# An antibody Fv against an AIG2-like domain protein

The target is a gamma-glutamylcyclotransferase AIG2-like domain-containing protein from Actinomycetota.

Target sequence: MEKPPVFVYGTLKQGEKLFHHISHTVKEILPAYIEGTLYDTPFGYPLLVCGNAEDSPRITGTLLIPLDDLYDEMVRIIDVIEGEAGFSKELKEVTLESGSRLGAIVHCYHEPPPYAQPFYGTEWP

Starting Fv: VH: QVQLKQSGPGLVQPSQSLSITCTVSGFSATKYHDHWVRQSPGKGLEWLGVITKDGSTLYNTPFTSRLSINKDNSKSQVFFKMNSLQSNDTAIYYCARLEHLGGELSIYWGQGTLVTVSA VL: DILLTQSPVILSVSPGERVSFSCRASQSVRAQLHWYQQRTNGSPRLLIKYANQLDSGIPSRFSGSGSGTDFTLSINSVESEDIADYYCQQVFDYPKTFGAGTKLELK

In silico complex, binder last:
Amino acid sequence: MEKPPVFVYGTLKQGEKLFHHISHTVKEILPAYIEGTLYDTPFGYPLLVCGNAEDSPRITGTLLIPLDDLYDEMVRIIDVIEGEAGFSKELKEVTLESGSRLGAIVHCYHEPPPYAQPFYGTEWP
Amino acid sequence: QVQLKQSGPGLVQPSQSLSITCTVSGFSATKYHDHWVRQSPGKGLEWLGVITKDGSTLYNTPFTSRLSINKDNSKSQVFFKMNSLQSNDTAIYYCARLEHLGGELSIYWGQGTLVTVSA
Amino acid sequence: DILLTQSPVILSVSPGERVSFSCRASQSVRAQLHWYQQRTNGSPRLLIKYANQLDSGIPSRFSGSGSGTDFTLSINSVESEDIADYYCQQVFDYPKTFGAGTKLELK
């Protein structure tokens, strides 16, 4: 996939505190699901540990589809925000409500950091 | 341990460009960003922008038209360029590296570069 | 932009005294606030991260508290090496912003 969209599950979702940094770049927002384990943090944002389709819960988020000429701007801003919090940028498959699967950029951890707290749900907050 | 060494000119003529190179040594983290901050008597500490390991940038809004941050990972160098300097751009300019290692945040600062914009 | 207001502008204390530095944010920054020390002619030095976490190598006489909009840095027994300017920084949103600083001086 040449220009994968971005899957967001926390503070970059529409209506959450950091969305305003990227809202001008968004063409479309689709409900979507990713396999992984969701944690809370004491910092006011969630943390996804990326998982495998067979073994991991299904986490609810949204897929951000950029405007054609603003793809690089959306990805750049998200990379800065997520990278500062220590997230790794990954390409993972997500599932749309239609059941279709596609590759998306996801910012996640490979293992929970020491400050990660249990989150007993599939959609943050 | 991690050291940031800054170079660049101290005296700049009005309307000219400022260039500072930040060279990083002694680091071992794979997740890091490089920030630029300046300090002046009039505005204190002022965040200017950031560049990720992969080269993505975000600039503070007043500077977007005249600030460029670039890097060369093979030389562990970050390049700061600001155009069209005025007297109120006189400040100490700092680079700072934020690293994440094992979930632990570390922040390392360069020694600063005093930039004076003459009349 | 999130405004950080530090008070007082200057703190004058005797060695061995307890001192507290105040930082107030114009909106909640939750726990995403750092404290820095800057000695004369020095670069900023991280003291406290995320409101209350002591950075590695920082003496235990330093501590931080608060969340939301009101934050405090404390030194429980001031030493002469603590003469410096102290700054808070919010990292909750972009642009990152700093307070104007509090100068610590000895009587």

The site includes a helical stretch from R76 to A85, the adjoining G86 to S88, an aromatic patch around F43, and the segment from K17 to H21. Antibody residues are marked VH or VL and numbered sequentially along each chain; unmarked residues belong to the target.

All structures and binding effects described here are computed, and none has been measured. Each mutant is compared with its parent, the best design up to that point.

## The helix and the aromatic patch

The first mutant combines VH T52D/VL Q53W. In the starting Fv, VH T52 in CDR-H2 packs against V80, while VL Q53 in CDR-L2 only grazes F43. The result is a predicted gain, and this mutant becomes the parent. VH D52 makes slight contact with D79 and V80, whereas VL W53 lies against both F43 and Y115. Nearby, VL gains contacts with K17, L18 and Y45, while VH H100 stops packing on E84 and VL Y94 on V80. A broad indole against aromatic rings is a plausible source of the gain, but neither replacement is tested alone.

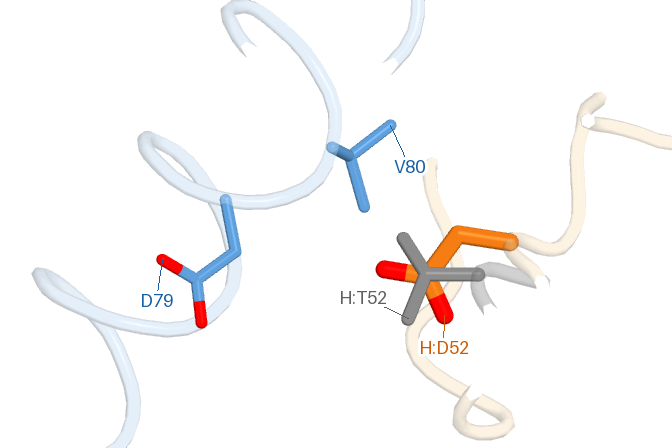
VH T52D near D79 and V80, with the old side chain gray, the new one orange and target residues blue. The close-ups each come from a single predicted structure, whose polar contacts are dashed; the description keeps to bonds found in a majority of the models.

VH S56N changes a CDR-H2 serine that rests against R76. It brings another predicted gain and is carried forward. The asparagine also rests against R76. Its larger amide may fit the arginine better, though the contacts show no clear cause.

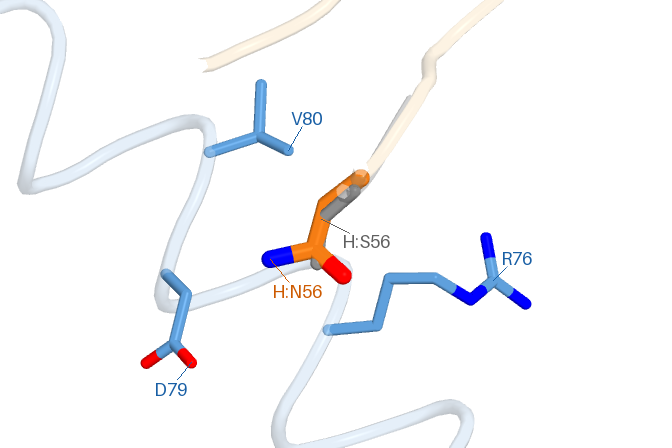
VH S56N with R76, D79 and V80.

VH K31F/VL Y94S alters separate parts of the site. VH K31 in CDR-H1 packs on G86 and hydrogen-bonds to its backbone; VL Y94 in CDR-L3 touches H21, I81 and E84 and hydrogen-bonds to E84. The predicted loss is large, and the parent stays. The mutant cannot be placed on the target with confidence, so there are no new contacts to interpret. Losing a hydrogen-bond donor at one position and most of the side chain at the other could both matter.

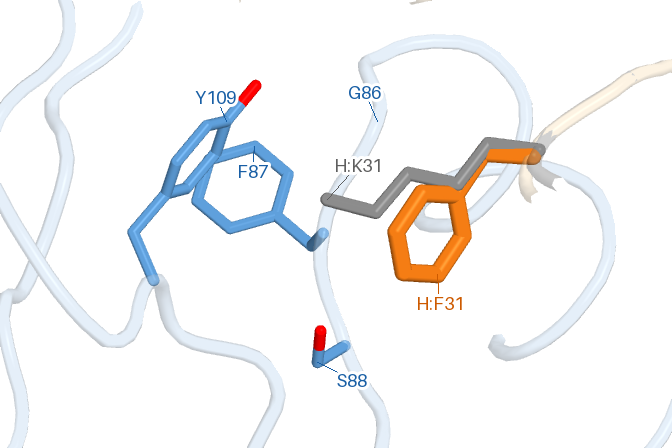
VH K31F with G86, F87, S88 and Y109.

In VH V50L/VL A31G, both original residues lie at the edge of contact, the CDR-H2 valine by V80 and the CDR-L1 alanine by P42 and F43. This pair gives a predicted loss and is dropped. Yet VH L50 now packs against V80, VH H35 gains a hydrogen bond to E84, and VL G31 remains marginal. The contacts do not explain the loss; crowding by leucine or loosening of the loop by glycine are possibilities.

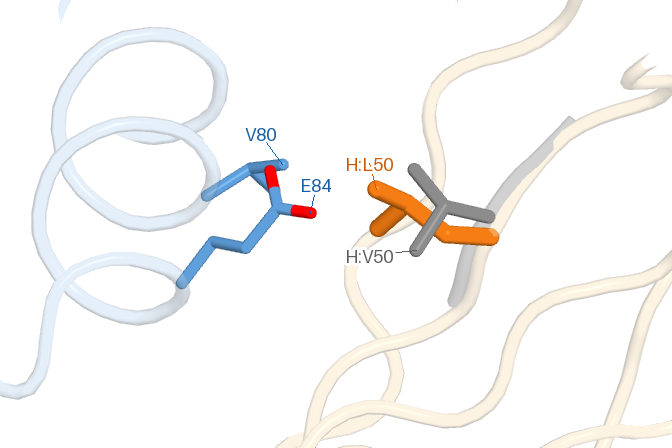
VH V50L with V80 and E84.

VL R30Y replaces a CDR-L1 arginine that lies against G44 and hydrogen-bonds to its backbone. A predicted gain follows, making this the new parent. The tyrosine covers both F43 and G44, and its neighbor VL A31 now packs on P42 and forms a backbone-to-backbone hydrogen bond with it. VH H35 also bonds to E84, while VL gives up some contacts with K17 and Y45. A flat ring probably suits the surface of a phenylalanine and a glycine better than a flexible, charged chain does.

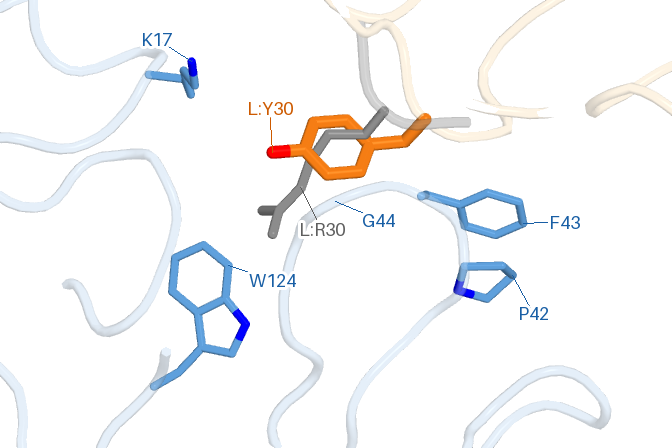
VL R30Y with K17, P42, F43, G44 and W124.

## Around R76, V80 and E84

VH T57V swaps a hydroxyl for a methyl in a CDR-H2 residue whose backbone hydrogen-bonds to R76. Predicted binding is essentially unchanged, and the parent is retained. The valine only brushes V80 and the bond to R76 is gone, while VH L58 picks up I77. Either that bond contributes little or the added packing offsets it.

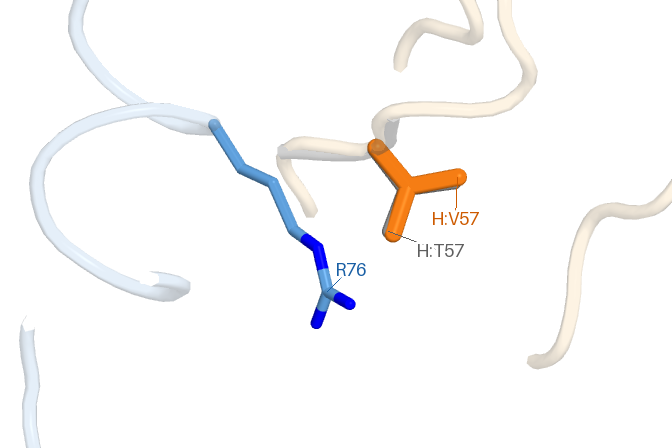
VH T57V beside R76.

VL Y50D/Y94W replaces the CDR-L2 tyrosine lying on F43 and the CDR-L3 tyrosine that meets H21, I81 and E84. There is no clear predicted gain or loss, so neither is kept. VL D50 still touches F43, and VL W94 packs on I81 and E84 without the hydrogen bond. VL W53 loses F43 and Y115, and VH H35 loses its bond to E84. The larger ring might compensate, but these contacts leave the even outcome unexplained and caution against crediting VL W53 alone for the earlier gain.

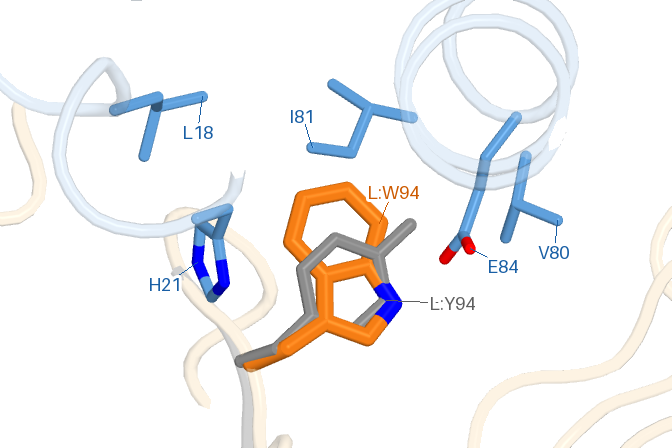
VL Y94W with L18, H21, V80, I81 and E84.

VH H100A removes a CDR-H3 imidazole that packs on E84 and G86 and hydrogen-bonds to the E84 backbone. The prediction stays level, and the parent stands. Alanine makes no lasting contact, VH H33 loses its bond to the V80 backbone, and VL Y94 no longer packs on E84. The histidine appears dispensable, perhaps because other residues still surround E84.

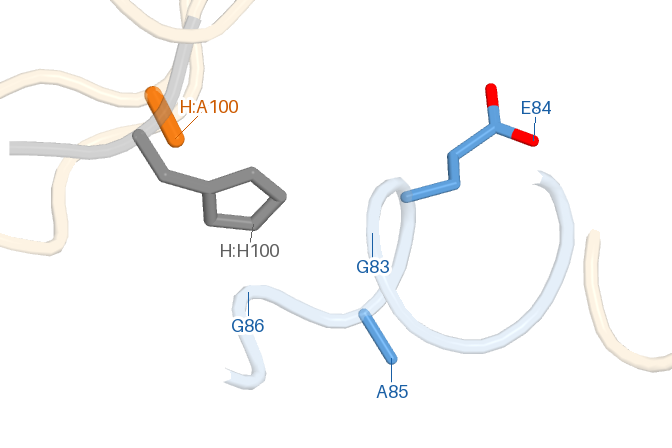
VH H100A with G83, E84, A85 and G86.

VL Y94L tests the tyrosine between H21, I81 and E84 on its own. Again, predicted binding hardly moves and the replacement is set aside. Leucine just skims H21 and I81, with no bond to E84. Neither the hydroxyl nor the ring seems essential, although a need for some bulk remains possible.

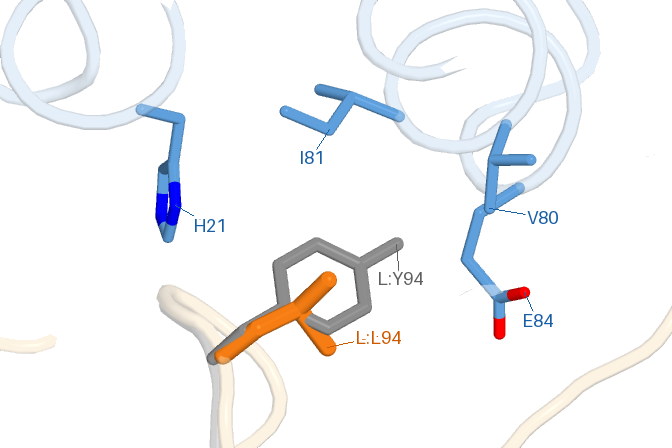
VL Y94L with H21, V80, I81 and E84.

VH L58E puts a charge in place of the CDR-H2 leucine that packs against V80. It produces a predicted loss and is rejected. The glutamate forms a salt bridge with R76 but leaves V80, while VL Y94 trades H21 for V80. An exposed ion pair probably fails to repay the loss of nonpolar packing.

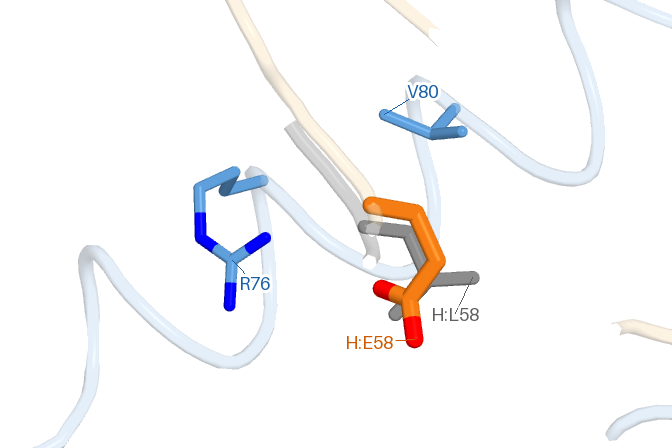
VH L58E with R76 and V80.

VH H100S/VL Q32V changes the histidine at E84 and G86 together with a CDR-L1 glutamine that packs on F43 and hydrogen-bonds to its backbone. The pair is a predicted loss, leaving the parent in place. VH S100 has no stable contact, VL V32 touches F43 without the bond, and VL Y94 stops packing on H21 and E84. Since alanine is tolerated at VH 100, the lost glutamine is the likelier cause, though it is not isolated.

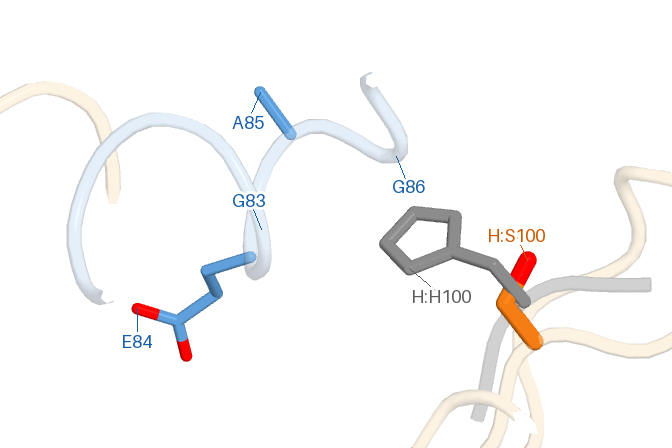
VH H100S with G83, E84, A85 and G86.

VH L58I returns to the leucine against V80. The change is neutral in the prediction and is not adopted. Isoleucine packs on V80 too. Taken with the glutamate result, this suggests that nonpolar character matters more here than exact branching.

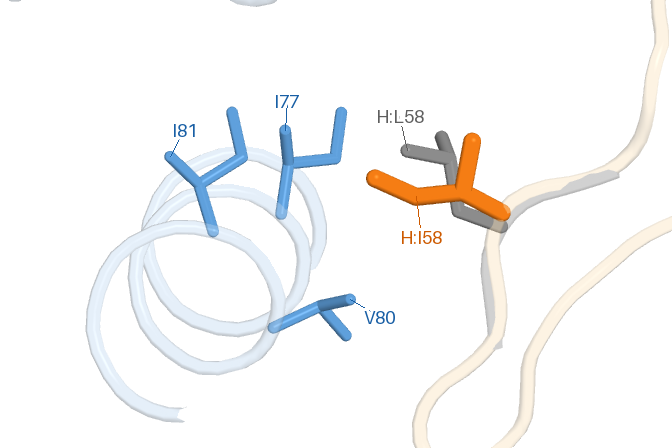
VH L58I with I77, V80 and I81.

## The rim: F43, G86 and H20

VH G102P/VL Y50V pairs a CDR-H3 glycine that has no persistent target contact with the tyrosine on F43. Neither a gain nor a loss is predicted, and the parent continues. The proline also stays clear of the target, and the valine maintains contact with F43. As with aspartate, VL 50 seems able to manage without a ring.

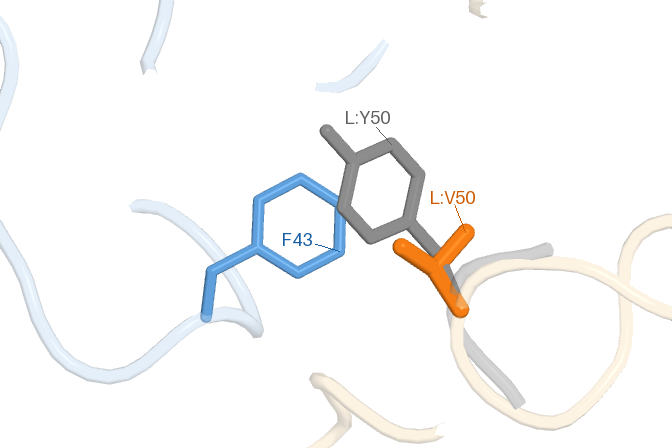
VL Y50V beside F43.

VH K31R/VL Y30F replaces the lysine that now hydrogen-bonds to S88 and the G86 backbone, and the tyrosine covering F43 and G44. Predicted binding is about equal to that of the parent, which is kept. VH R31 preserves those bonds and packs on G86, and VL F30 covers the same residues as tyrosine. VH H33 loses its bond to V80, and VL Y94 its packing on E84. The essentials appear to be a long donor at VH 31 and a ring at VL 30.

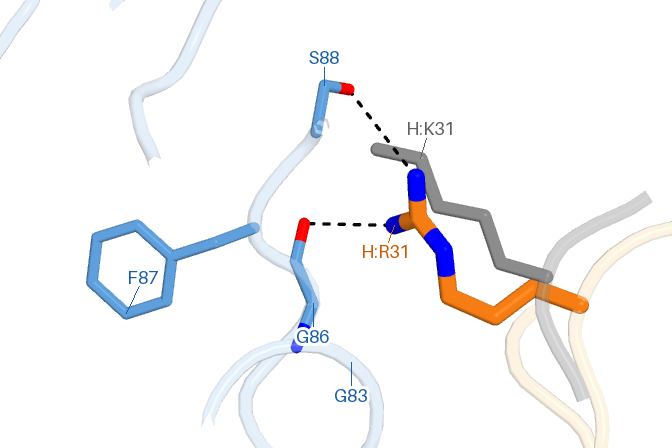
VH K31R with G83, G86, F87 and S88.

VL D93G removes a CDR-L3 aspartate that lies against L18 and hydrogen-bonds to H20 and H21. The outcome is a predicted loss, so the aspartate stays. Glycine holds no contact with the target, and VL Y94 loses its packing on E84. The carboxylate probably anchors this loop to the histidines, though added flexibility may also contribute.

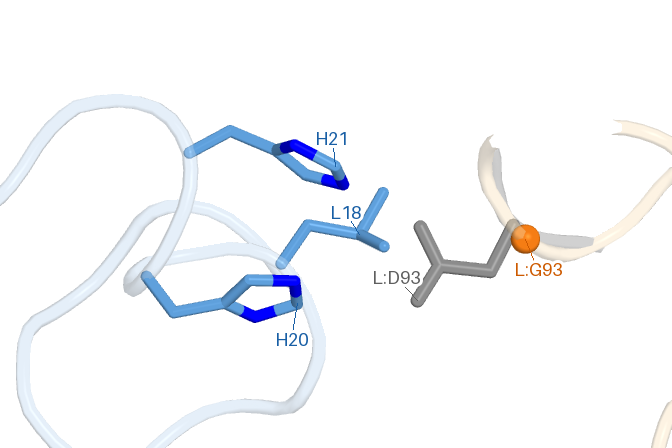
VL D93G with L18, H20 and H21.

## The resulting Fv and what the target favors

The best design carries VH T52D/S56N and VL R30Y/Q53W. It shows a large predicted gain over the starting Fv, with a confidently modelled interface.

Final Fv: VH: QVQLKQSGPGLVQPSQSLSITCTVSGFSATKYHDHWVRQSPGKGLEWLGVIDKDGNTLYNTPFTSRLSINKDNSKSQVFFKMNSLQSNDTAIYYCARLEHLGGELSIYWGQGTLVTVSA VL: DILLTQSPVILSVSPGERVSFSCRASQSVYAQLHWYQQRTNGSPRLLIKYANWLDSGIPSRFSGSGSGTDFTLSINSVESEDIADYYCQQVFDYPKTFGAGTKLELK

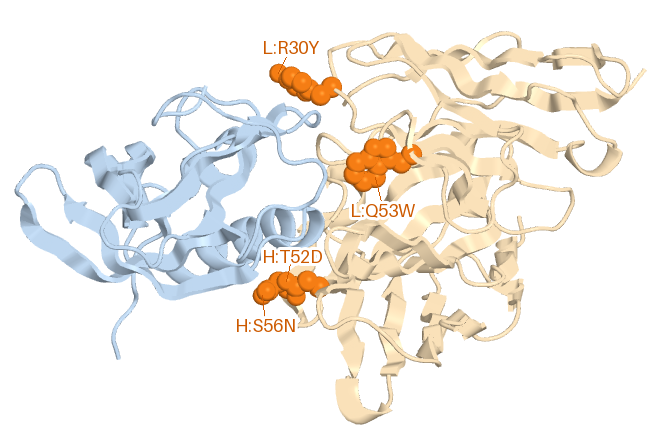
The whole final complex, with the target pale blue, the Fv pale orange and side chains that differ from the start as orange spheres.

On the F43 patch, the predictions favor an aromatic ring at VL 30 and, less certainly, tryptophan at VL 53 and a backbone-binding glutamine at VL 32. Along the helix, they favor asparagine at VH 56 beside R76 and leucine or isoleucine at VH 58 against V80. The polar edges suit aspartate at VL 93 for H20 and H21, and probably lysine or arginine at VH 31 for G86 and S88. E84 is held by VH H33, VH H35, VH L98 and a salt bridge from VL K96, none of which is varied here.

VH 57, VH 100, VH 102 and VL 50 look permissive, and VL 94 accepts other bulky residues. The predictions argue against trading V80 packing for a charge or stripping the side chain from VL 93. They also disfavor the pairs VH V50L/VL A31G, VH H100S/VL Q32V and, most strongly, VH K31F/VL Y94S.